# A helical minibinder against Entamoeba calmodulin

The starting design was a minibinder of 70 residues, folded into two helices that lay across a putative calmodulin from Entamoeba. All structures and binding effects described here were computed, and none was measured in a laboratory.

Target sequence: MSSLTEEQKKKFKATFKHYDKDKDGQITFEELGQILRGMGRNTTDVEIYQMQQIHGSDKLDEATYLALLAQKLQEPDSVEEIQKAFDTFFGPGKTTITVDEFKAMMMEFGERVSEDEADELVKDIGLNKEGCIDIKRFIDHVFESK

Starting binder sequence: SKERIKQFLIEEMESLQEDMKSAIEEIRALRASGDSSSDTMKEIIRLRIRLLVLYVRYMDALKEYEKLSQ

The predicted pose of the binder on its target:
């Protein structure tokens, strides 16, 4: 079942045409991997290989390509993607952040959250024994694991 | 082939920038509504976390683009 909007289909069809060098209506699974990684999806070579094995061919046509993208885009932003973003912003391997680090994230870019608003959220999340915010608890609080 | 991949990355970076702009506009709409409820504040925070995810995706695309431009 497809969940792609017409705007998404138009964009993805244009991308397919960019990669279809031979104009034979097909692209390789290697090219699919490049497309997914360019969309910021952390898709491994193992996952691409597995898709290829299930499909049974080196190449895929536009209809199959759109179906695979629709499937991958139905997946919500995963906890892993959110953790990767936090690793990029705060440094790898962190399970906690300080209140100052949290406020910097909430106030640094885009439409800033006020310090008063950030303080209210910290109060709702709660601090661990070291006086820091637990990242998993923060994510669970905000996203309600659903 | 290299130039086609670079064009794909440019278009993806532009799409990510549009998505970030839309998230910012949604935050502004929520703040302009005057609703200070806990649910509204949580939605704003979700949108800011989405901005962070979009930013990281944008930086990944830019890094791939710069590699191909060397």

The binder's second helix set Ile45, Ile49, Leu52 and Val56 against a nonpolar surface in the target's C-terminal lobe, which included Ile82, Ala85, Phe89, Met106 and Phe138. On the first helix, Arg4 and Phe8 reached the target's N-terminal lobe, while Arg28 and Arg31 formed salt bridges with the target's Glu111 and Glu117.

## The second helix and the C-terminal lobe

What R48K produced was tighter predicted binding, and the replacement was kept. The binder's Arg48 had hydrogen-bonded to the backbone of the target's Met105, Met106, Phe109 and Glu111. Lysine preserved those bonds but no longer lay against Phe109, which the binder's Leu51 now touched. A compact ammonium group may have suited this cluster of carbonyl oxygens better than a broad guanidinium.

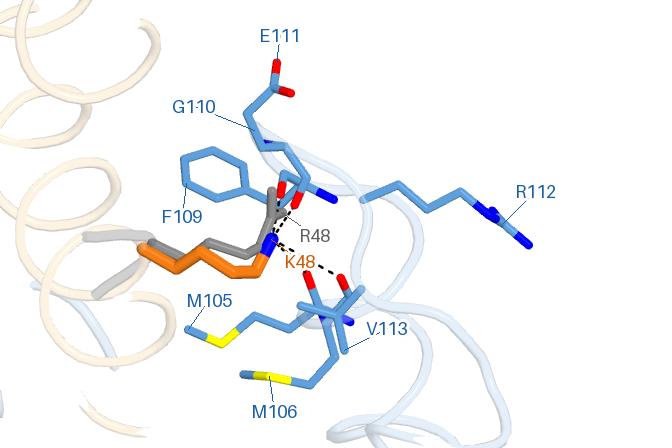
R48K beside the target's Met105, Met106, Phe109 and Glu111, with the old side chain gray, the new one orange and target residues blue. The close-ups each come from a single predicted structure, whose polar contacts are dashed; the text goes by what most predictions agree on, which may be fewer bonds.

V53Y made a far worse predicted binder than the best design so far, and it was discarded. The binder's Val53 had fitted against the target's Asp77, Glu81 and Ile82. With tyrosine, the complex could not be modelled reliably, so the new contacts were unknown. The likeliest inference was that a large aromatic ring had no room there.

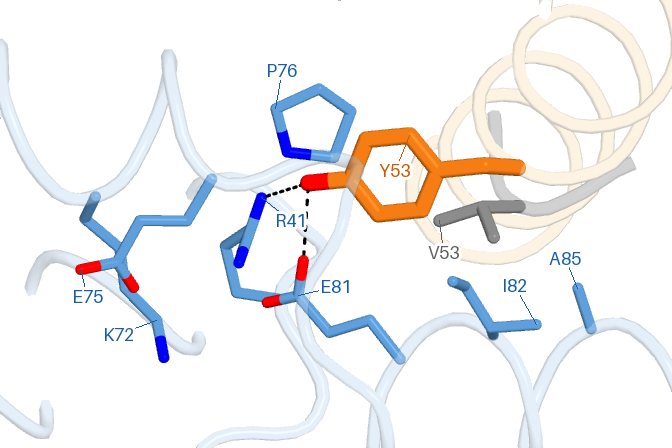
V53Y with the target's Pro76, Glu81, Ile82 and Ala85.

With L52Q in place, predicted binding fell, and leucine was retained. The binder's Leu52 had rested among the target's Ala85, Phe86, Phe89 and Phe109. Glutamine still reached the aromatic rings and added Met105, but it left Ala85, and the binder's Lys48 lost its hydrogen bond to Met105. Burying an amide in this oily pocket probably cost hydration without supplying polar partners.

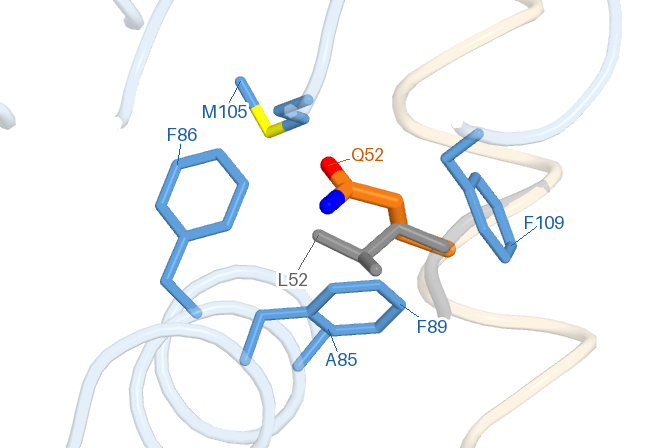
L52Q among the target's Ala85, Phe86, Phe89, Met105 and Phe109.

Judged against the best design so far, R31A, I45Y and R50K together conferred diminished predicted binding and were dropped. Alanine gave up Arg31's salt bridge to the target's Glu117 and its hydrogen bond to the Arg112 backbone. Lysine did not maintain Arg50's bridge to the target's Asp77. Tyrosine at 45 left the target's Phe138 for Val113 and bonded to the Glu117 backbone. Lost charge pairs or the bulkier ring could each have contributed.

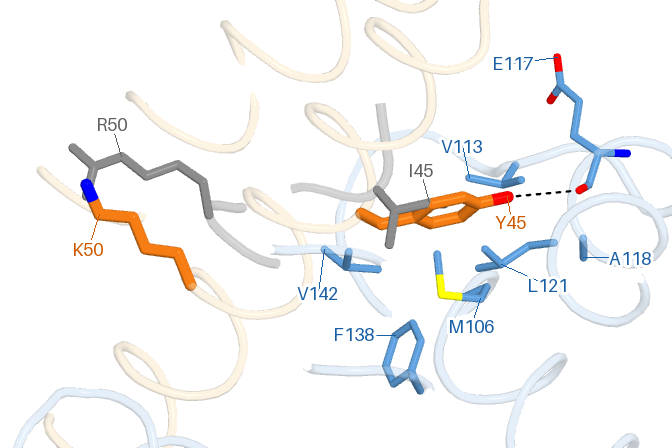
I45Y and R50K, shown with the target's Met106, Val113, Glu117, Leu121 and Phe138.

## The first helix

For the R4K variant, predicted affinity stayed about level with the best design so far, and arginine remained. The binder's Arg4 had leaned against the target's His18, whereas lysine found no lasting partner. That peripheral contact apparently contributed little.

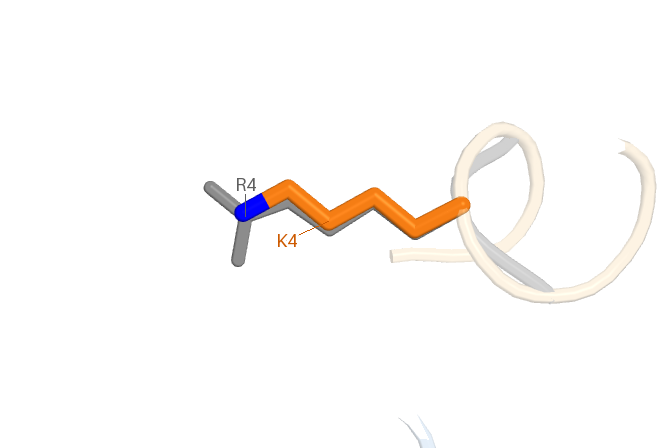
R4K, with the old binder laid onto the new pose and no target residue close enough to be drawn.

What S1L, I27L and R31K jointly produced was much weaker predicted binding, and none was kept. The binder's Ser1 had grazed the target's His18, Ile27 had lain against Glu111, and Arg31 had engaged Arg112 and Glu117. The variant yielded no trustworthy arrangement on the target, so contacts could not explain how such modest changes cost so much.

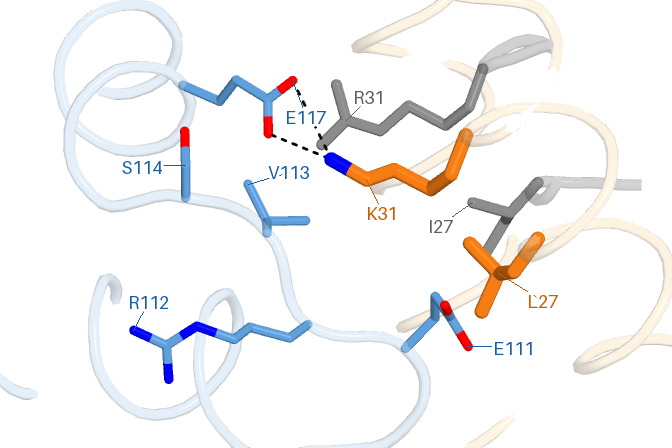
R31K and I27L near the target's Glu111, Arg112, Val113 and Glu117.

F8M, I27V and R46N also made a far worse predicted binder and were set aside. The binder's Phe8 had covered the target's Thr15, Ile35 and Gly38, and Ile27 had touched Glu111. Its Arg46 had lain along the target's Val142 and Phe143, bonding to the Val142 backbone. Smaller side chains may have loosened several sites at once, but the variant's placement was too uncertain to tell.

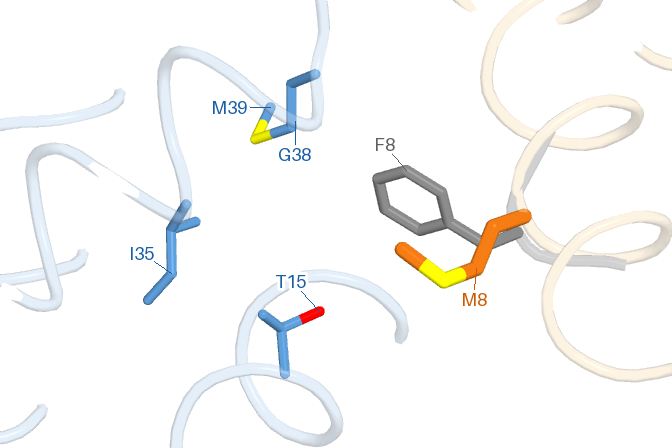
F8M with the target's Thr15, Ile35, Gly38 and Met39.

With D19F in place, predicted binding rose, and this variant became the best design so far. The binder's Asp19 had made no consistent contact, whereas phenylalanine settled against the target's Met39 and Leu73. An idle carboxylate had thus given way to a ring able to bury nonpolar surface. That gain apparently outweighed the loss of the binder's Arg4 contact with His18 and its Phe8 contacts with Thr15 and Ile35.

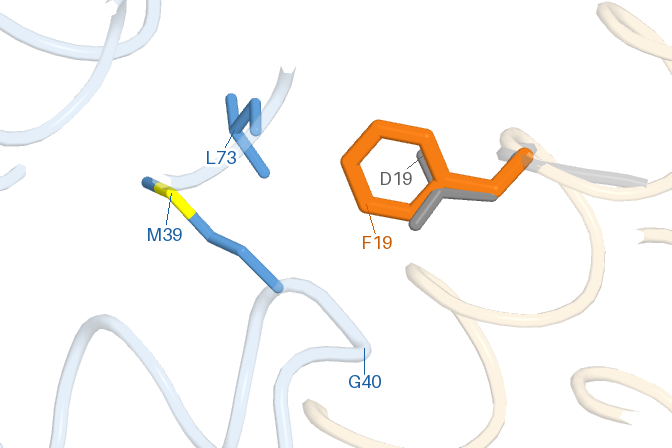
D19F beside the target's Met39, Gly40 and Leu73, with the old binder laid onto the new pose.

## The aromatic pocket and the polar rim

Judged against the best design so far, E26K, S38K and L52M conferred improved predicted binding, and all were carried forward. Binder position 26 stayed clear of the target, while Lys38 formed a salt bridge with the target's Asp124 that serine had not offered. Met52 kept leucine's contacts with the target's Phe86, Phe89, Met105 and Phe109, though not Ala85, and the binder's Tyr55 and Val56 gained Phe89. Unlike glutamine, methionine was flexible while remaining nonpolar, but its share of the gain could not be separated from that of the lysines.

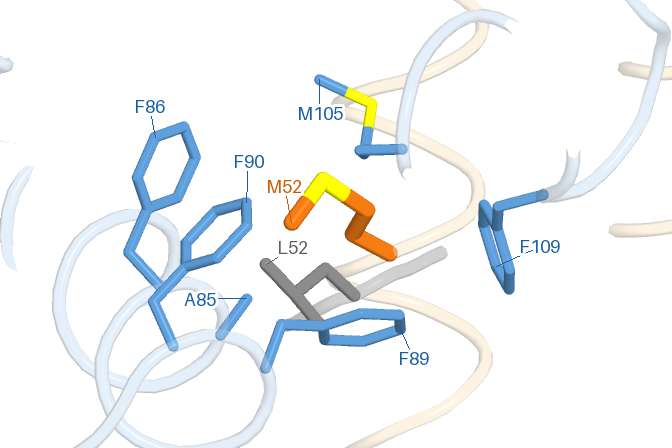
L52M among the target's Phe86, Phe89, Phe90, Met105 and Phe109.

For the E12Q variant, predicted affinity was essentially unchanged, and the replacement was not adopted. Both side chains touched the target's Gly38, suggesting that the charge at binder position 12 mattered little. A new hydrogen bond from the binder's Arg57 to the target's Arg41 backbone brought no evident benefit.

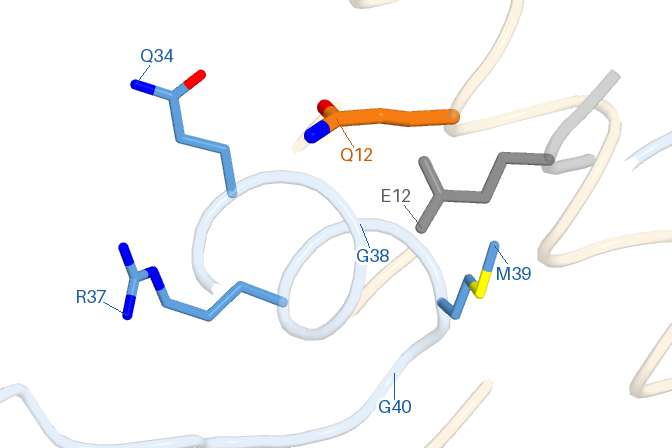
E12Q near the target's Gln34, Arg37, Gly38 and Met39.

What E18A, A23H and R31K produced was weaker predicted binding, and they were left behind. Binder positions 18 and 23 had no regular target partner before or after. Lysine at 31 exchanged arginine's salt bridge with the target's Glu117 for a hydrogen bond to the Arg112 backbone, and the binder's Arg50 lost its contact with Asp77. The missing bridge was one possible cause, although the variant did not isolate it.

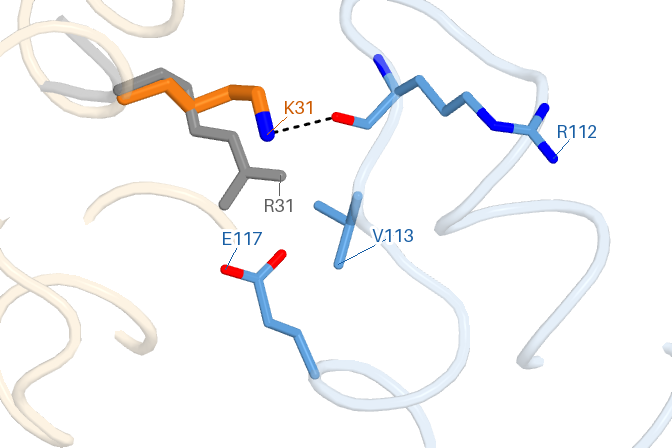
R31K with the target's Arg112, Val113 and Glu117, the old binder being laid onto the new pose.

D39E, K42H and I45A made a better predicted binder and were all retained. Binder position 39 remained out of contact. Lys42 had bonded to the backbone of the target's His141, whereas histidine bonded to Asp124 and nestled against His141 and Val142. Alanine at 45 kept the target's Phe138 and Val142 but relinquished Met106 and Leu121. The smaller residue may have let the helix settle differently, or the histidine may have compensated for the lost nonpolar contact.

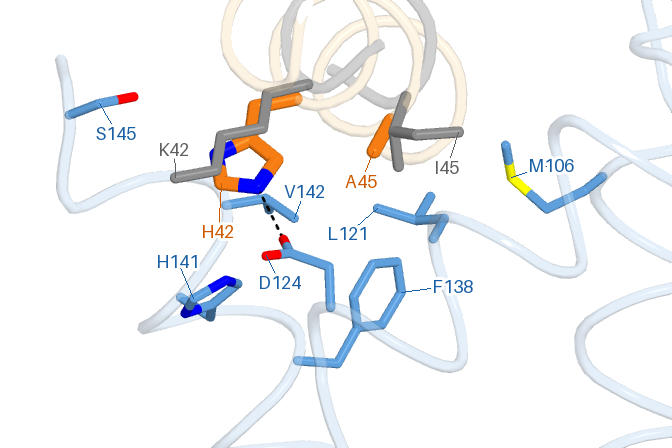
I45A and K42H with the target's Asp124, Phe138, His141 and Val142.

With E14L in place, predicted binding stayed roughly level, so glutamate remained. The binder's Glu14 had formed a salt bridge with the target's Lys11, which leucine merely brushed. Charge pairs at an interface edge compete with water, which may explain why this one seemed dispensable.

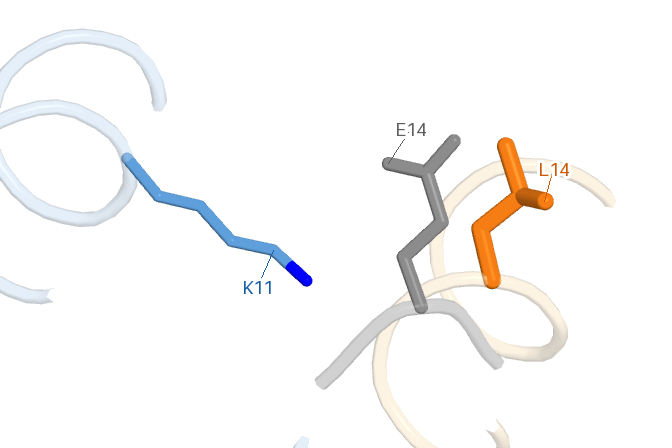
E14L beside the target's Lys11.

## The binder's flanks and the target's central linker

Judged against the best design so far, I44L, Y55V and R57N conferred diminished predicted binding and were rejected. Binder position 44 made only glancing contact in either form. Valine at 55 still met the target's Phe89 but lost Phe109, which tyrosine had reached. Asparagine at 57 removed a like-charge approach to the target's Arg41 and bonded to Asn42 and the Gly40 backbone. Those apparent gains did not suffice, perhaps because aromatic contact was lost, as was the contact between the binder's Arg28 and the target's Glu111.

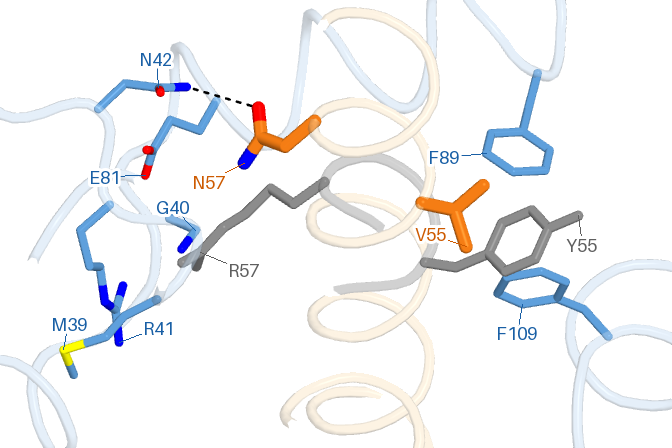
R57N and Y55V with the target's Gly40, Arg41, Asn42, Phe89 and Phe109.

For the A23H variant, predicted affinity fell relative to the best design so far, and alanine stayed. Neither side chain held a target contact, and the scattered shifts elsewhere gave no clear explanation. Alanine favors helices more than histidine does, so the cost may have arisen within the binder. This replacement might also have contributed to the earlier decline when it accompanied E18A and R31K.

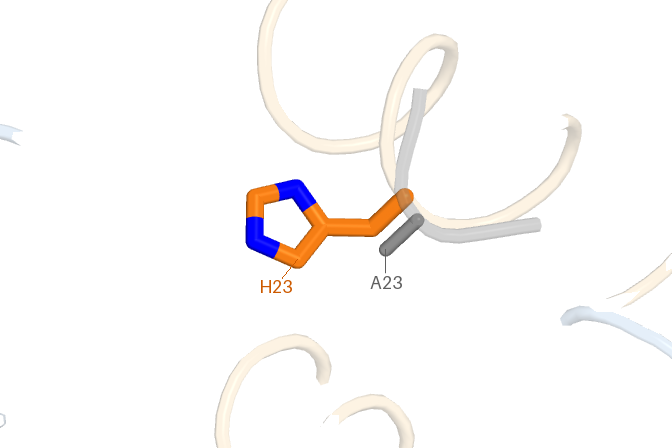
A23H, with no target residue near enough to be drawn.

What I10K, M20I and R31K produced was essentially unaltered predicted binding, and they were not carried forward. Binder positions 10 and 20 stayed away from the target. Lys31 this time preserved the salt bridge to the target's Glu117, while losing arginine's contacts with Arg112 and Val113. Lysine could therefore be tolerated here, at least in this combination.

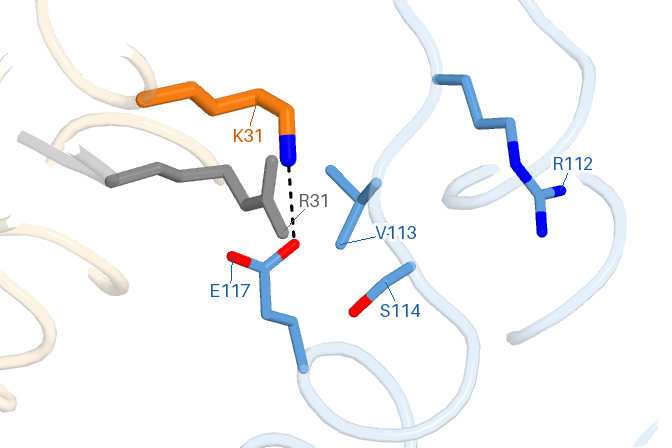
R31K beside the target's Arg112, Val113, Ser114 and Glu117.

R50L made a better predicted binder and became the best design so far. The binder's Arg50 had paired with the target's Asp77 but also lay near the like-charged Arg41. Leucine instead rested against Gln74 and Glu75 in the linker between the target's lobes. The binder's Phe19 gained Leu4 and Gln74, and its Glu18 gained Thr5. Relief of repulsion and closer packing plausibly outweighed the lost salt bridge.

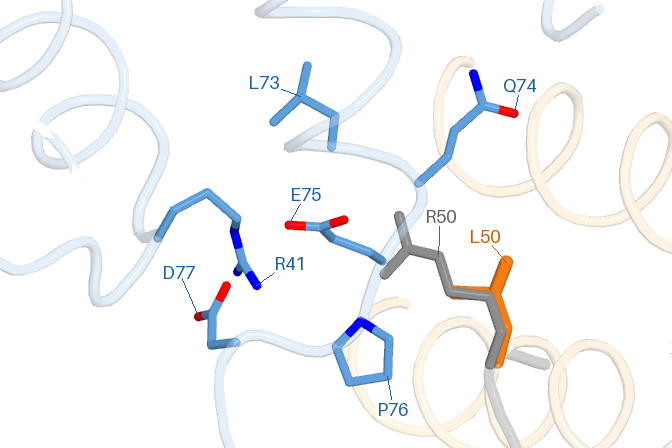
R50L with the target's Arg41, Gln74, Glu75 and Asp77.

With L50V in place, predicted binding fell, and leucine was kept. Valine touched the target's Pro76 instead of Gln74 and Glu75, while the binder's Glu18 lost Thr5 and its Phe19 lost Gln8. Since valine was also uncharged, the absence of repulsion was apparently not the whole of leucine's advantage. Its longer reach and greater preference for helices may both have mattered.

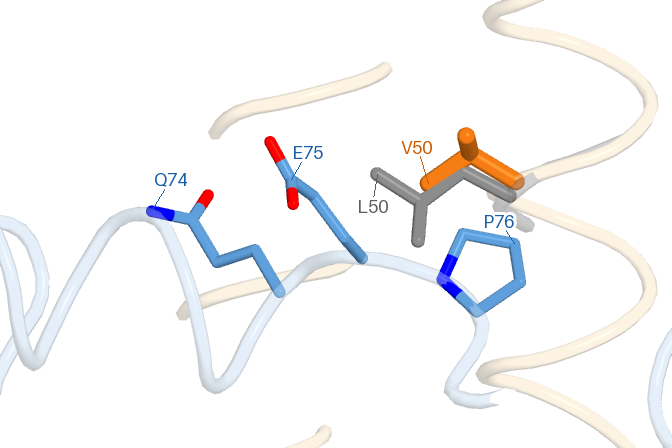
L50V beside the target's Gln74, Glu75 and Pro76.

## The interface as a whole

The best design overall carried D19F, E26K, S38K, D39E, K42H, I45A, R48K, R50L and L52M. It was predicted to bind far better than the starting design, and its interface was modelled with confidence.

Final binder sequence: SKERIKQFLIEEMESLQEFMKSAIEKIRALRASGDSSKETMHEIARLKILLMVLYVRYMDALKEYEKLSQ

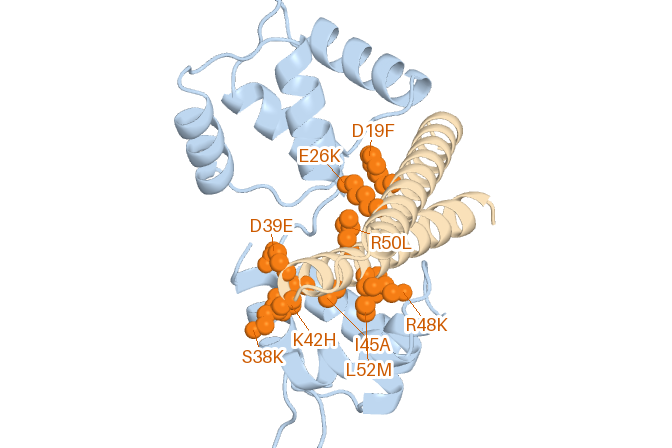
The final complex, with the target pale blue, the binder pale orange and the side chains that differ from the start as orange spheres.

The predictions favored a largely nonpolar second helix, with binder residues Ala45, Ile49, Met52, Val53, Tyr55 and Val56 covering the target's C-terminal lobe. Single replacements supported lysine at 48 for the target's backbone carbonyls, phenylalanine at 19 for the surface around its Leu73, and leucine at 50 for its linker. At the rim, the binder's Arg28, Arg31, Lys38 and His42 met the target's acidic Glu111, Glu117 and Asp124. Lys38, His42, Ala45 and Met52 were supported only as members of groups.

The predictions disfavored a bulky aromatic at binder position 53, a polar amide at 52, valine in place of leucine at 50 and histidine at 23. They were largely indifferent to the replacements tried at 4, 12 and 14. Overall, they favored well-fitted nonpolar side chains in the core and along the linker, with positive charges placed where the target offered carbonyls or carboxylates and away from its Arg41.